The target was the chaperone NapD from Campylobacter ureolyticus: MNISSLVVNLIDKNGLNLAIENLNKIKNCEVIAHQNNQIVVVLECESFDEQIKTFKEIECLENVKEACMVYNYEDSDVSLKQNFIDEVLNKELKAGVIKYSGNVKV

The starting nanobody, numbered sequentially along its chain, was: QLQLVESGGGLVQAGGSMRLSCAASGFSDDYVIGWHRQAPGKQRELVAKWADDRTKYDDSVKGRFTISRDNTKNTVYLQMNSLKVEDTAVYYCAAADFVGYYTERYWGQGTQVTVSS

Modelled complex:
Amino acid sequence: MNISSLVVNLIDKNGLNLAIENLNKIKNCEVIAHQNNQIVVVLECESFDEQIKTFKEIECLENVKEACMVYNYEDSDVSLKQNFIDEVLNKELKAGVIKYSGNVKV
Amino acid sequence: QLQLVESGGGLVQAGGSMRLSCAASGFSDDYVIGWHRQAPGKQRELVAKWADDRTKYDDSVKGRFTISRDNTKNTVYLQMNSLKVEDTAVYYCAAADFVGYYTERYWGQGTQVTVSS
Repeated sequence: MNISSLVVNLIDKNGLNLAIENLNKIKNCEVIAHQNNQIVVVLECESFDEQIKTFKEIECLENVKEACMVYNYEDSDVSLKQNFIDEVLNKELKAGVIKYSGNVKV
Repeated sequence: QLQLVESGGGLVQAGGSMRLSCAASGFSDDYVIGWHRQAPGKQRELVAKWADDRTKYDDSVKGRFTISRDNTKNTVYLQMNSLKVEDTAVYYCAAADFVGYYTERYWGQGTQVTVSS
């Protein structure tokens, strides 16, 4: 069991409710919070390959500008999921998740 | 080191065509890549994305622009047809790649596209 968090940045925050509905329809994906044009989701996948596939699906949803996979926890005990969600809410949403460099990568 | 280098920009008349290239080096096999643009005085907006066999286009360019990838060269193209004056912008190549279980985003320096009426 692989549990991770994504921060999903929307193109248009007025479409927030529809975006939440569409994200919750994705297998293994649960919306846990939102603020402005950002939605925080938790992925609970069997493997890292499944996480990458789900990330790519989310990246191509309507109204999704970009998504960032920002935290991960491997655990076979699903009872720890709520602790993971609480940590994500306290850290990742408040800290921001998109990195920008003003320098060209060389 | 991870690098994105755009090329192919320039001046073109409205109704014309242009192809942008983005050479990506140092990325894994699983990266997501695409194009954004920023017109003067506006926020940077998504133009097109490529993720495996999925593509996504902004509504303003759908049917006119085509994103494609040459897997053998790690190069992504943006074919722009039926260009309009409102397509004038700096076009940025952008990629998301995985570092362990995390995503990192990278941007090129941009290439200017100017569409004259």

All structures and binding outcomes described here were predicted by computation, and none was measured.

## Candidate 1: D97L and Y106Q

The substitutions D97L and Y106Q replaced two residues in the binder's CDR3 loop, neither in steady contact with the target. With both introduced, the predicted verdict was improvement, and this candidate became the reference, the design to build on and compare against.

Neither new side chain made a steady contact either. Elsewhere, binder Val32 gained packing on target Glu59 and binder Ala96 on target Phe55, while binder Lys49 and Arg105 lost some contact. The benefit may have come indirectly, through loop shape.

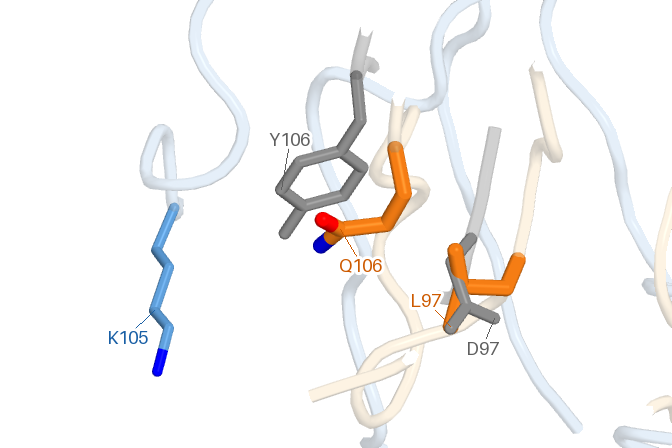
D97L and Y106Q, with old side chains in gray, new ones in orange and target Lys105 in blue. These views use one predicted model apiece and draw its polar contacts as dashes; only those that persist from model to model count as bonds in the text.

## Candidate 2: K49Q and F98M

The binder was changed by K49Q and F98M. Its Lys49, in CDR2, had formed a salt bridge with target Glu59 and hydrogen bonds to the backbone of Glu59 and Lys65. Its Phe98 had rested against target Phe48, Ile52, Phe55 and Met69. What followed for modelled binding was severe impairment.

No reliable pose emerged. Losing the positive charge, the aromatic ring or both could have been responsible.

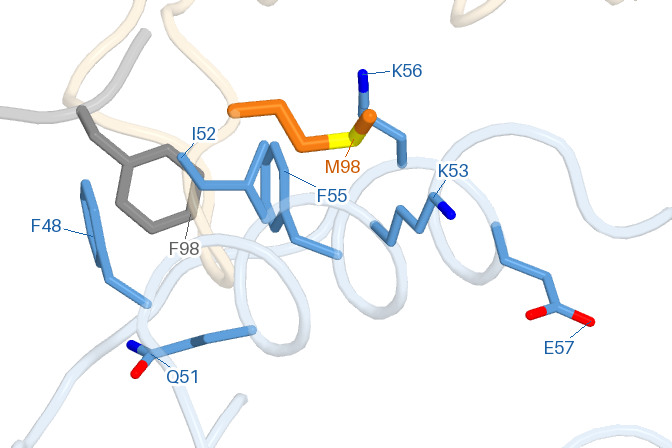
F98M overlaid on the earlier pose, near target Phe48, Ile52 and Phe55.

## Candidate 3: K49M

K49M alone replaced the binder lysine that paired with target Glu59. The variant's predicted grip loosened.

It could not be placed with confidence. Methionine is about as long as lysine but has no charged amino group, which suggests that the salt bridge and backbone hydrogen bonds were what mattered.

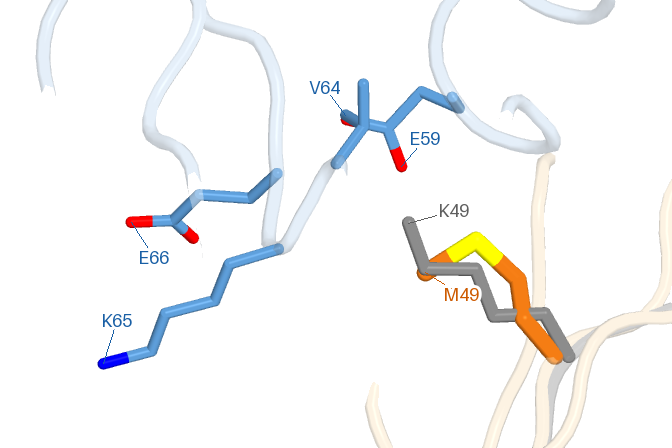
K49M beside target Glu59, Val64, Lys65 and Glu66.

## Candidate 4: K49E and Y101H

K49E reversed the same lysine's charge, while Y101H replaced a binder tyrosine lying against target Phe48, Asn72 and Glu74. The computed verdict was a large impairment.

The complex had no dependable pose. A glutamate facing target Glu59 would probably be repelled, although the histidine's share of the loss could not be separated.

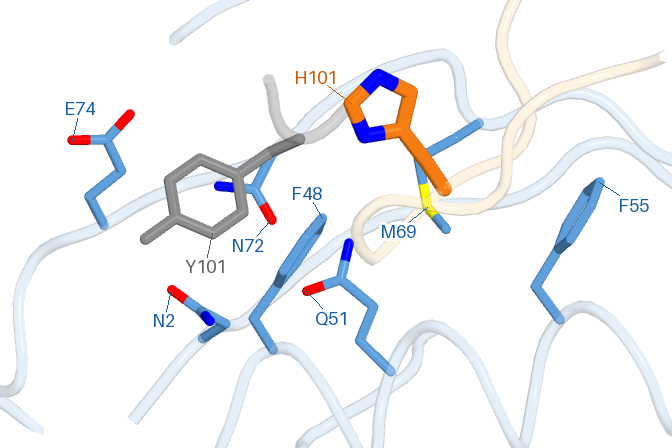
Y101H overlaid on the earlier pose, near target Phe48, Asn72 and Glu74.

## Candidate 5: V32R

V32R changed a CDR1 valine that nestled against target Phe55, Lys56 and Glu59. A steep fall in predicted binding followed.

The arginine's contacts could not be established. A long, charged side chain was probably hard to fit into a space suited to compact valine, especially beside the target's positive Lys56.

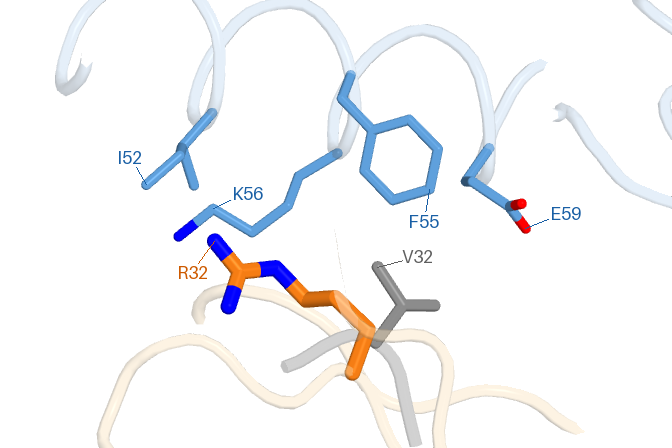
V32R overlaid on the earlier pose, near target Phe55, Lys56 and Glu59.

## Candidate 6: D52N

D52N altered a CDR2 aspartate that both packed against target Lys56 and formed a salt bridge with it. The modelled hold on the target weakened.

Binder Asn52 only grazed that lysine. Because asparagine keeps nearly the shape of aspartate without its charge, the comparison pointed to charge pairing as the useful feature.

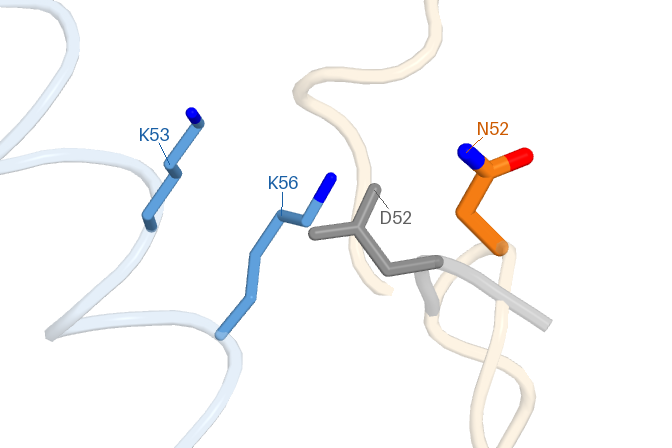
D52N beside target Lys53 and Lys56.

## Candidate 7: R105D

R105D replaced the CDR3 arginine that formed salt bridges with target Glu59 and Glu66. Once it was introduced, the verdict for predicted binding was a major loss.

No convincing pose was found. The likely cause was an acidic side chain facing two target acids, turning attraction into repulsion.

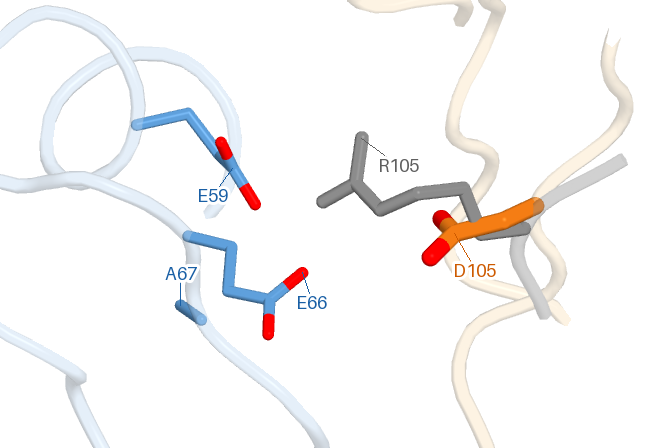
R105D beside target Glu59, Glu66 and Ala67.

## Candidate 8: F98H

The binder was changed by F98H, at the ring that contacted target Phe48, Ile52, Phe55 and Met69. Computed binding was enhanced, and this candidate became the reference.

Binder His98 formed a hydrogen bond with target Ser4 and packed against Leu6 and Phe55. Its neighbours Leu97 and Val99 took up target Ile52 and Phe48, respectively, while binder Tyr101 and Tyr102 lost packing. Histidine seemed to supply a polar anchor while the surrounding loop covered the hydrophobic surface.

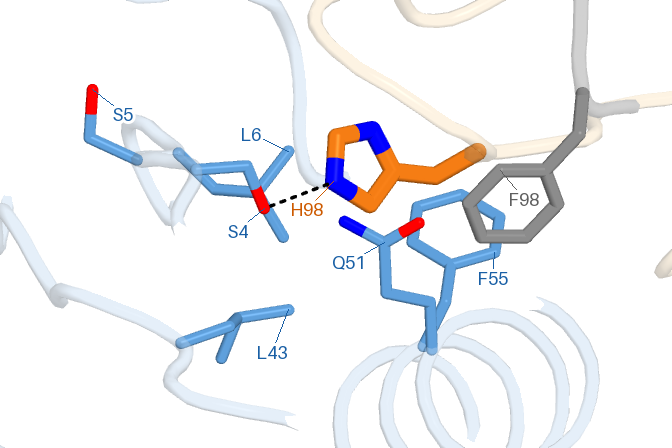
F98H with the old binder overlaid on the new pose, near target Ser4, Leu6 and Phe55.

## Candidate 9: G100Y and Y101F

G100Y and Y101F changed adjacent binder residues. The backbone of Gly100 had hydrogen-bonded to target Gln51, while Tyr101 by now only brushed target Ile3 and Met69. The predicted grip loosened sharply.

The variant lacked a trustworthy pose. Glycine permits backbone turns that other residues resist, so tyrosine may have distorted the loop, though removing the hydroxyl at position 101 could also have contributed.

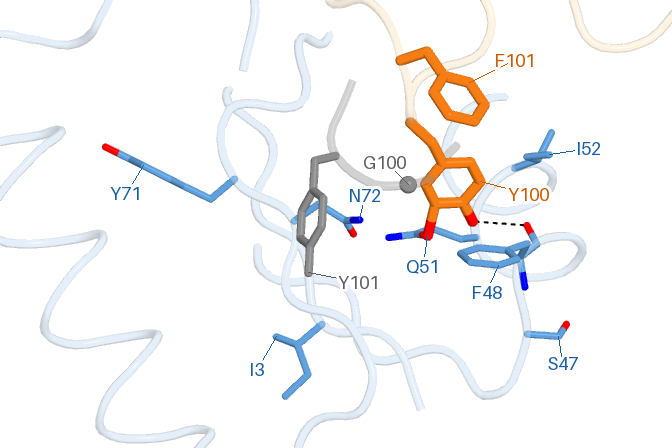
G100Y and Y101F near target Ile3, Phe48, Gln51 and Asn72.

## Candidate 10: V32G and D52F

V32G removed the binder side chain touching target Phe55, Lys56 and Glu59, and D52F replaced the aspartate paired with that same lysine. The modelled verdict was severe impairment.

No bound arrangement was clear. Lost packing and a lost salt bridge were both plausible causes, the latter in keeping with D52N.

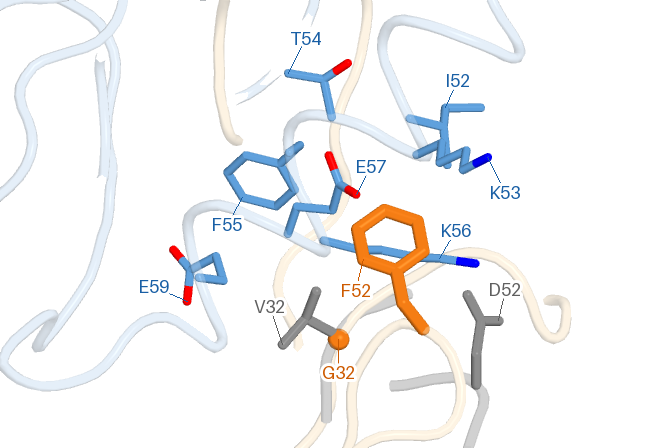
V32G and D52F overlaid on the earlier pose, near target Phe55, Lys56 and Glu59.

## Candidate 11: A51L and K56Q

CDR2 was changed by A51L and K56Q. Binder Ala51 had touched target Lys56. The binder's own Lys56 had packed against target Cys60, hydrogen-bonded to the backbone of Leu61 and formed a salt bridge with Glu62. A large drop in expected binding followed.

The pose was uncertain. Leucine may have crowded the alanine's site, or glutamine may have given up useful polar contacts.

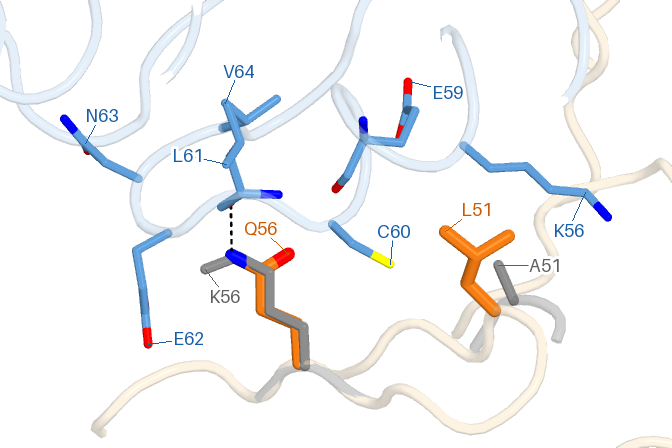
A51L and K56Q near target Lys56, Cys60, Leu61 and Glu62.

## Candidate 12: H98L and Y102R

H98L replaced the binder histidine contacting target Ser4, Leu6 and Phe55, and Y102R replaced a tyrosine that scarcely reached target Met69. The computed grip slackened.

Binder Leu98 lay against target Gln51, Ile52, Phe55 and Met69, while binder Arg102 stayed peripheral. The bond to target Ser4 disappeared, as did the packing of binder Leu97 on target Ile52. Leucine may have undone the arrangement that histidine supported, but its effect was not isolated.

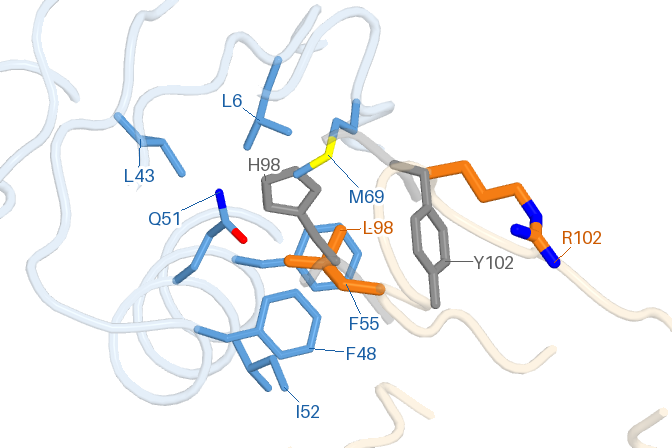
H98L and Y102R near target Gln51, Ile52, Phe55 and Met69.

## Candidate 13: V99P

V99P replaced the CDR3 valine that leaned on target Phe48. With proline introduced, the prediction was much poorer binding.

The binder could not be positioned reliably. Proline restricts the backbone and lacks an amide hydrogen, so it may have disrupted the loop's shape.

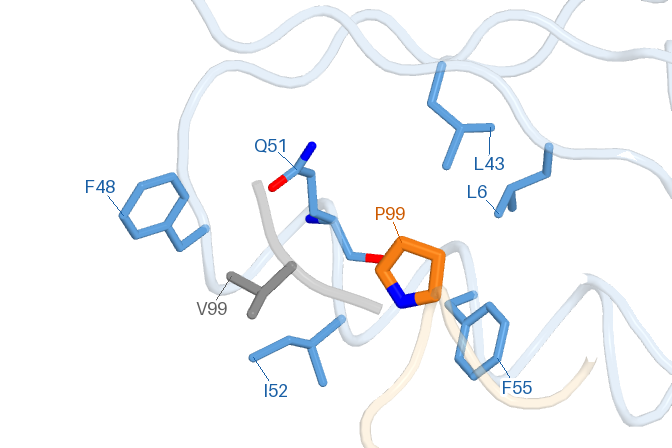
V99P overlaid on the earlier pose, near target Phe48, Gln51 and Ile52.

## Candidate 14: L97V

L97V shortened the binder leucine that packed against target Ile52. What followed was a heavy loss of modelled binding.

No credible pose was available to explain it. Valine is also hydrophobic, but it branches closer to the backbone and may have fallen short of the target in this loop arrangement.

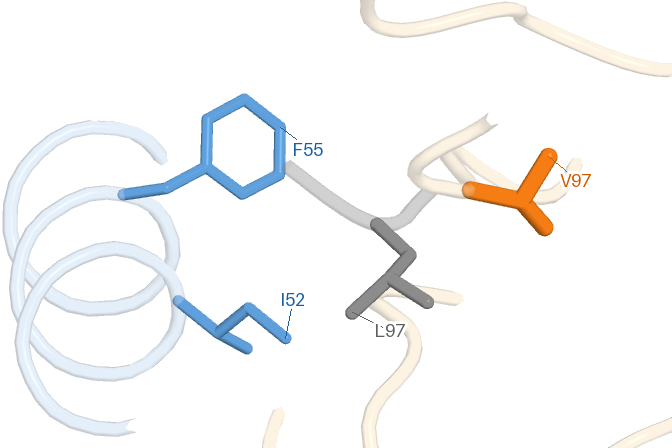
L97V beside target Ile52 and Phe55.

## Candidate 15: R54L and K56S

R54L and K56S removed two positive charges from CDR2. Binder Arg54 had formed a salt bridge with target Glu57, and binder Lys56 had engaged target Glu62 and the Leu61 backbone. Both had touched target Cys60. The predicted grip tightened, making this candidate the reference.

Binder Leu54 packed against target Lys56, Glu57 and Cys60, and binder Ser56 kept contact with that cysteine. The binder's framework Lys62 took over the salt bridge to target Glu62. Nonpolar packing and this replacement partner may have outweighed the lost bonds, though neither substitution could be credited alone.

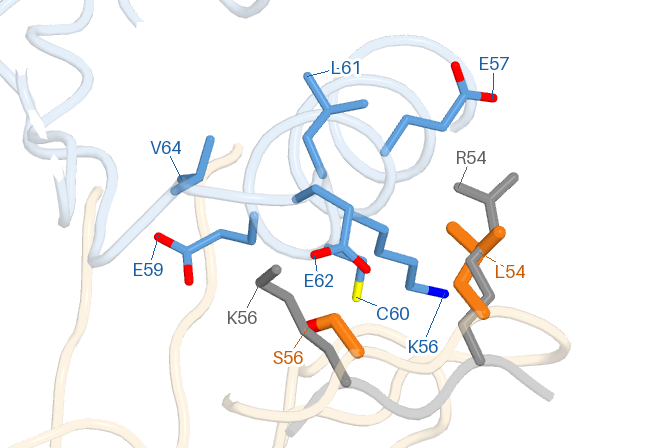
R54L and K56S near target Lys56, Glu57, Cys60 and Glu62.

## Candidate 16: L54Y

L54Y replaced the binder leucine lying across target Lys56, Glu57 and Cys60. The computed verdict was a large impairment.

Tyrosine touched the same residues, and binder His98 even gained contact with target Met69, so the contacts did not explain the result.

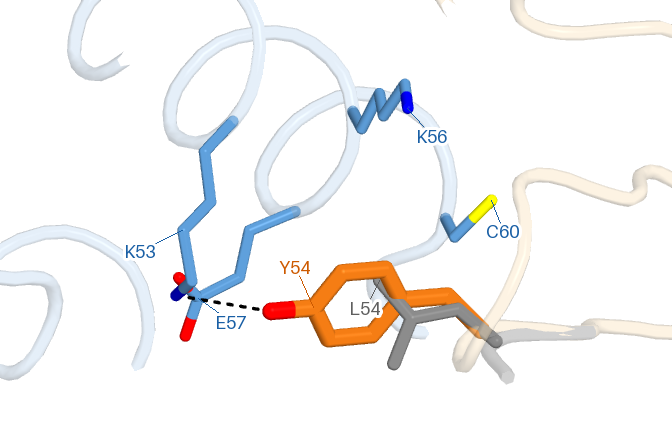
L54Y beside target Lys53, Lys56, Glu57 and Cys60.

## Candidate 17: S56K and H98L

The binder was changed by S56K and H98L. Its Ser56 had touched target Cys60, and its His98 had engaged target Ser4, Leu6 and Phe55. A sharp decline in predicted binding followed.

The restored lysine hydrogen-bonded to the backbone of target Leu61 and Val64. Binder Leu98 again lacked the bond to target Ser4, and binder Leu54, Leu97 and Val99 all lost packing. The resemblance to candidate 12 cast suspicion on H98L without clearing S56K.

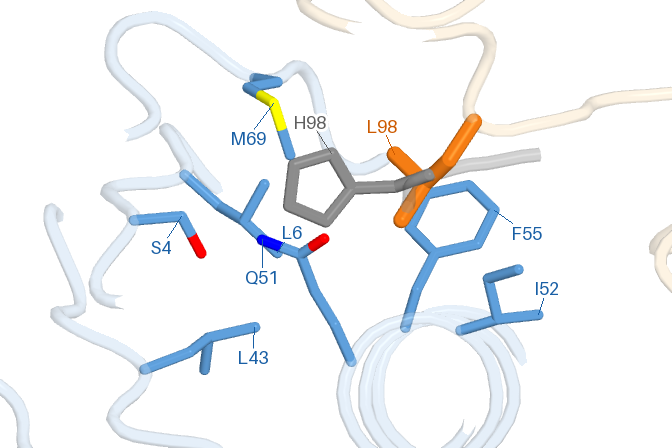
H98L near target Ser4, Leu6, Ile52 and Phe55.

## Candidate 18: G100S

G100S added a small side chain to the binder glycine whose backbone hydrogen-bonded to target Gln51 and Asn72. The modelled grip loosened greatly.

No well-defined pose emerged. That even serine was so costly suggested a need for glycine's backbone freedom or minimal size, consistent with candidate 9.

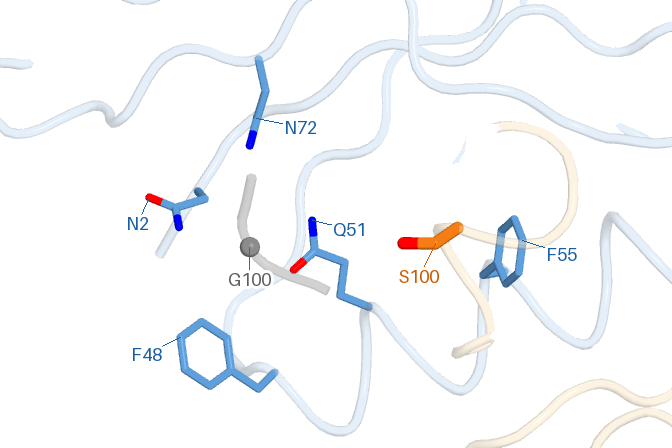
G100S overlaid on the earlier pose, near target Phe48, Gln51 and Asn72.

## The final design and what the predictions favored

Candidate 15 was the best overall, carrying R54L, K56S, D97L, F98H and Y106Q. Its predicted binding was far better than that of the start, and its interface was modelled with moderate confidence.

Its sequence was: QLQLVESGGGLVQAGGSMRLSCAASGFSDDYVIGWHRQAPGKQRELVAKWADDLTSYDDSVKGRFTISRDNTKNTVYLQMNSLKVEDTAVYYCAAALHVGYYTERQWGQGTQVTVSS

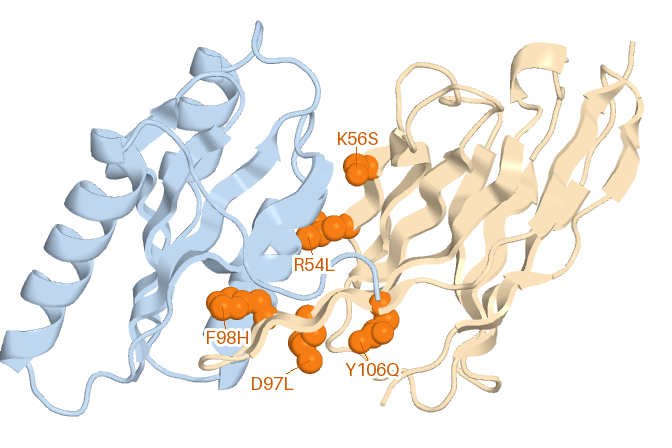
The whole final complex, with the target in pale blue, the binder in pale orange and side chains that differ from the start as orange spheres.

The predictions favored a binder that matched NapD's charges: positive Lys49 and Arg105 facing the acidic patch of target Glu59 and Glu66, and negative Asp52 facing target Lys56. Against the target's hydrophobic Phe48, Ile52 and Phe55, they favored binder Val32, Leu97 and Val99, with His98 adding a hydrogen bond to target Ser4. Near target Cys60, the preferred binder pair was Leu54 with Ser56.

The binder changes to avoid were neutralizing positions 49 or 52, reversing the charge at 105, and placing arginine at 32 or tyrosine at 54. CDR3 appeared especially sensitive to shape, with the predictions favoring leucine over valine at 97, no proline at 99 and glycine at 100.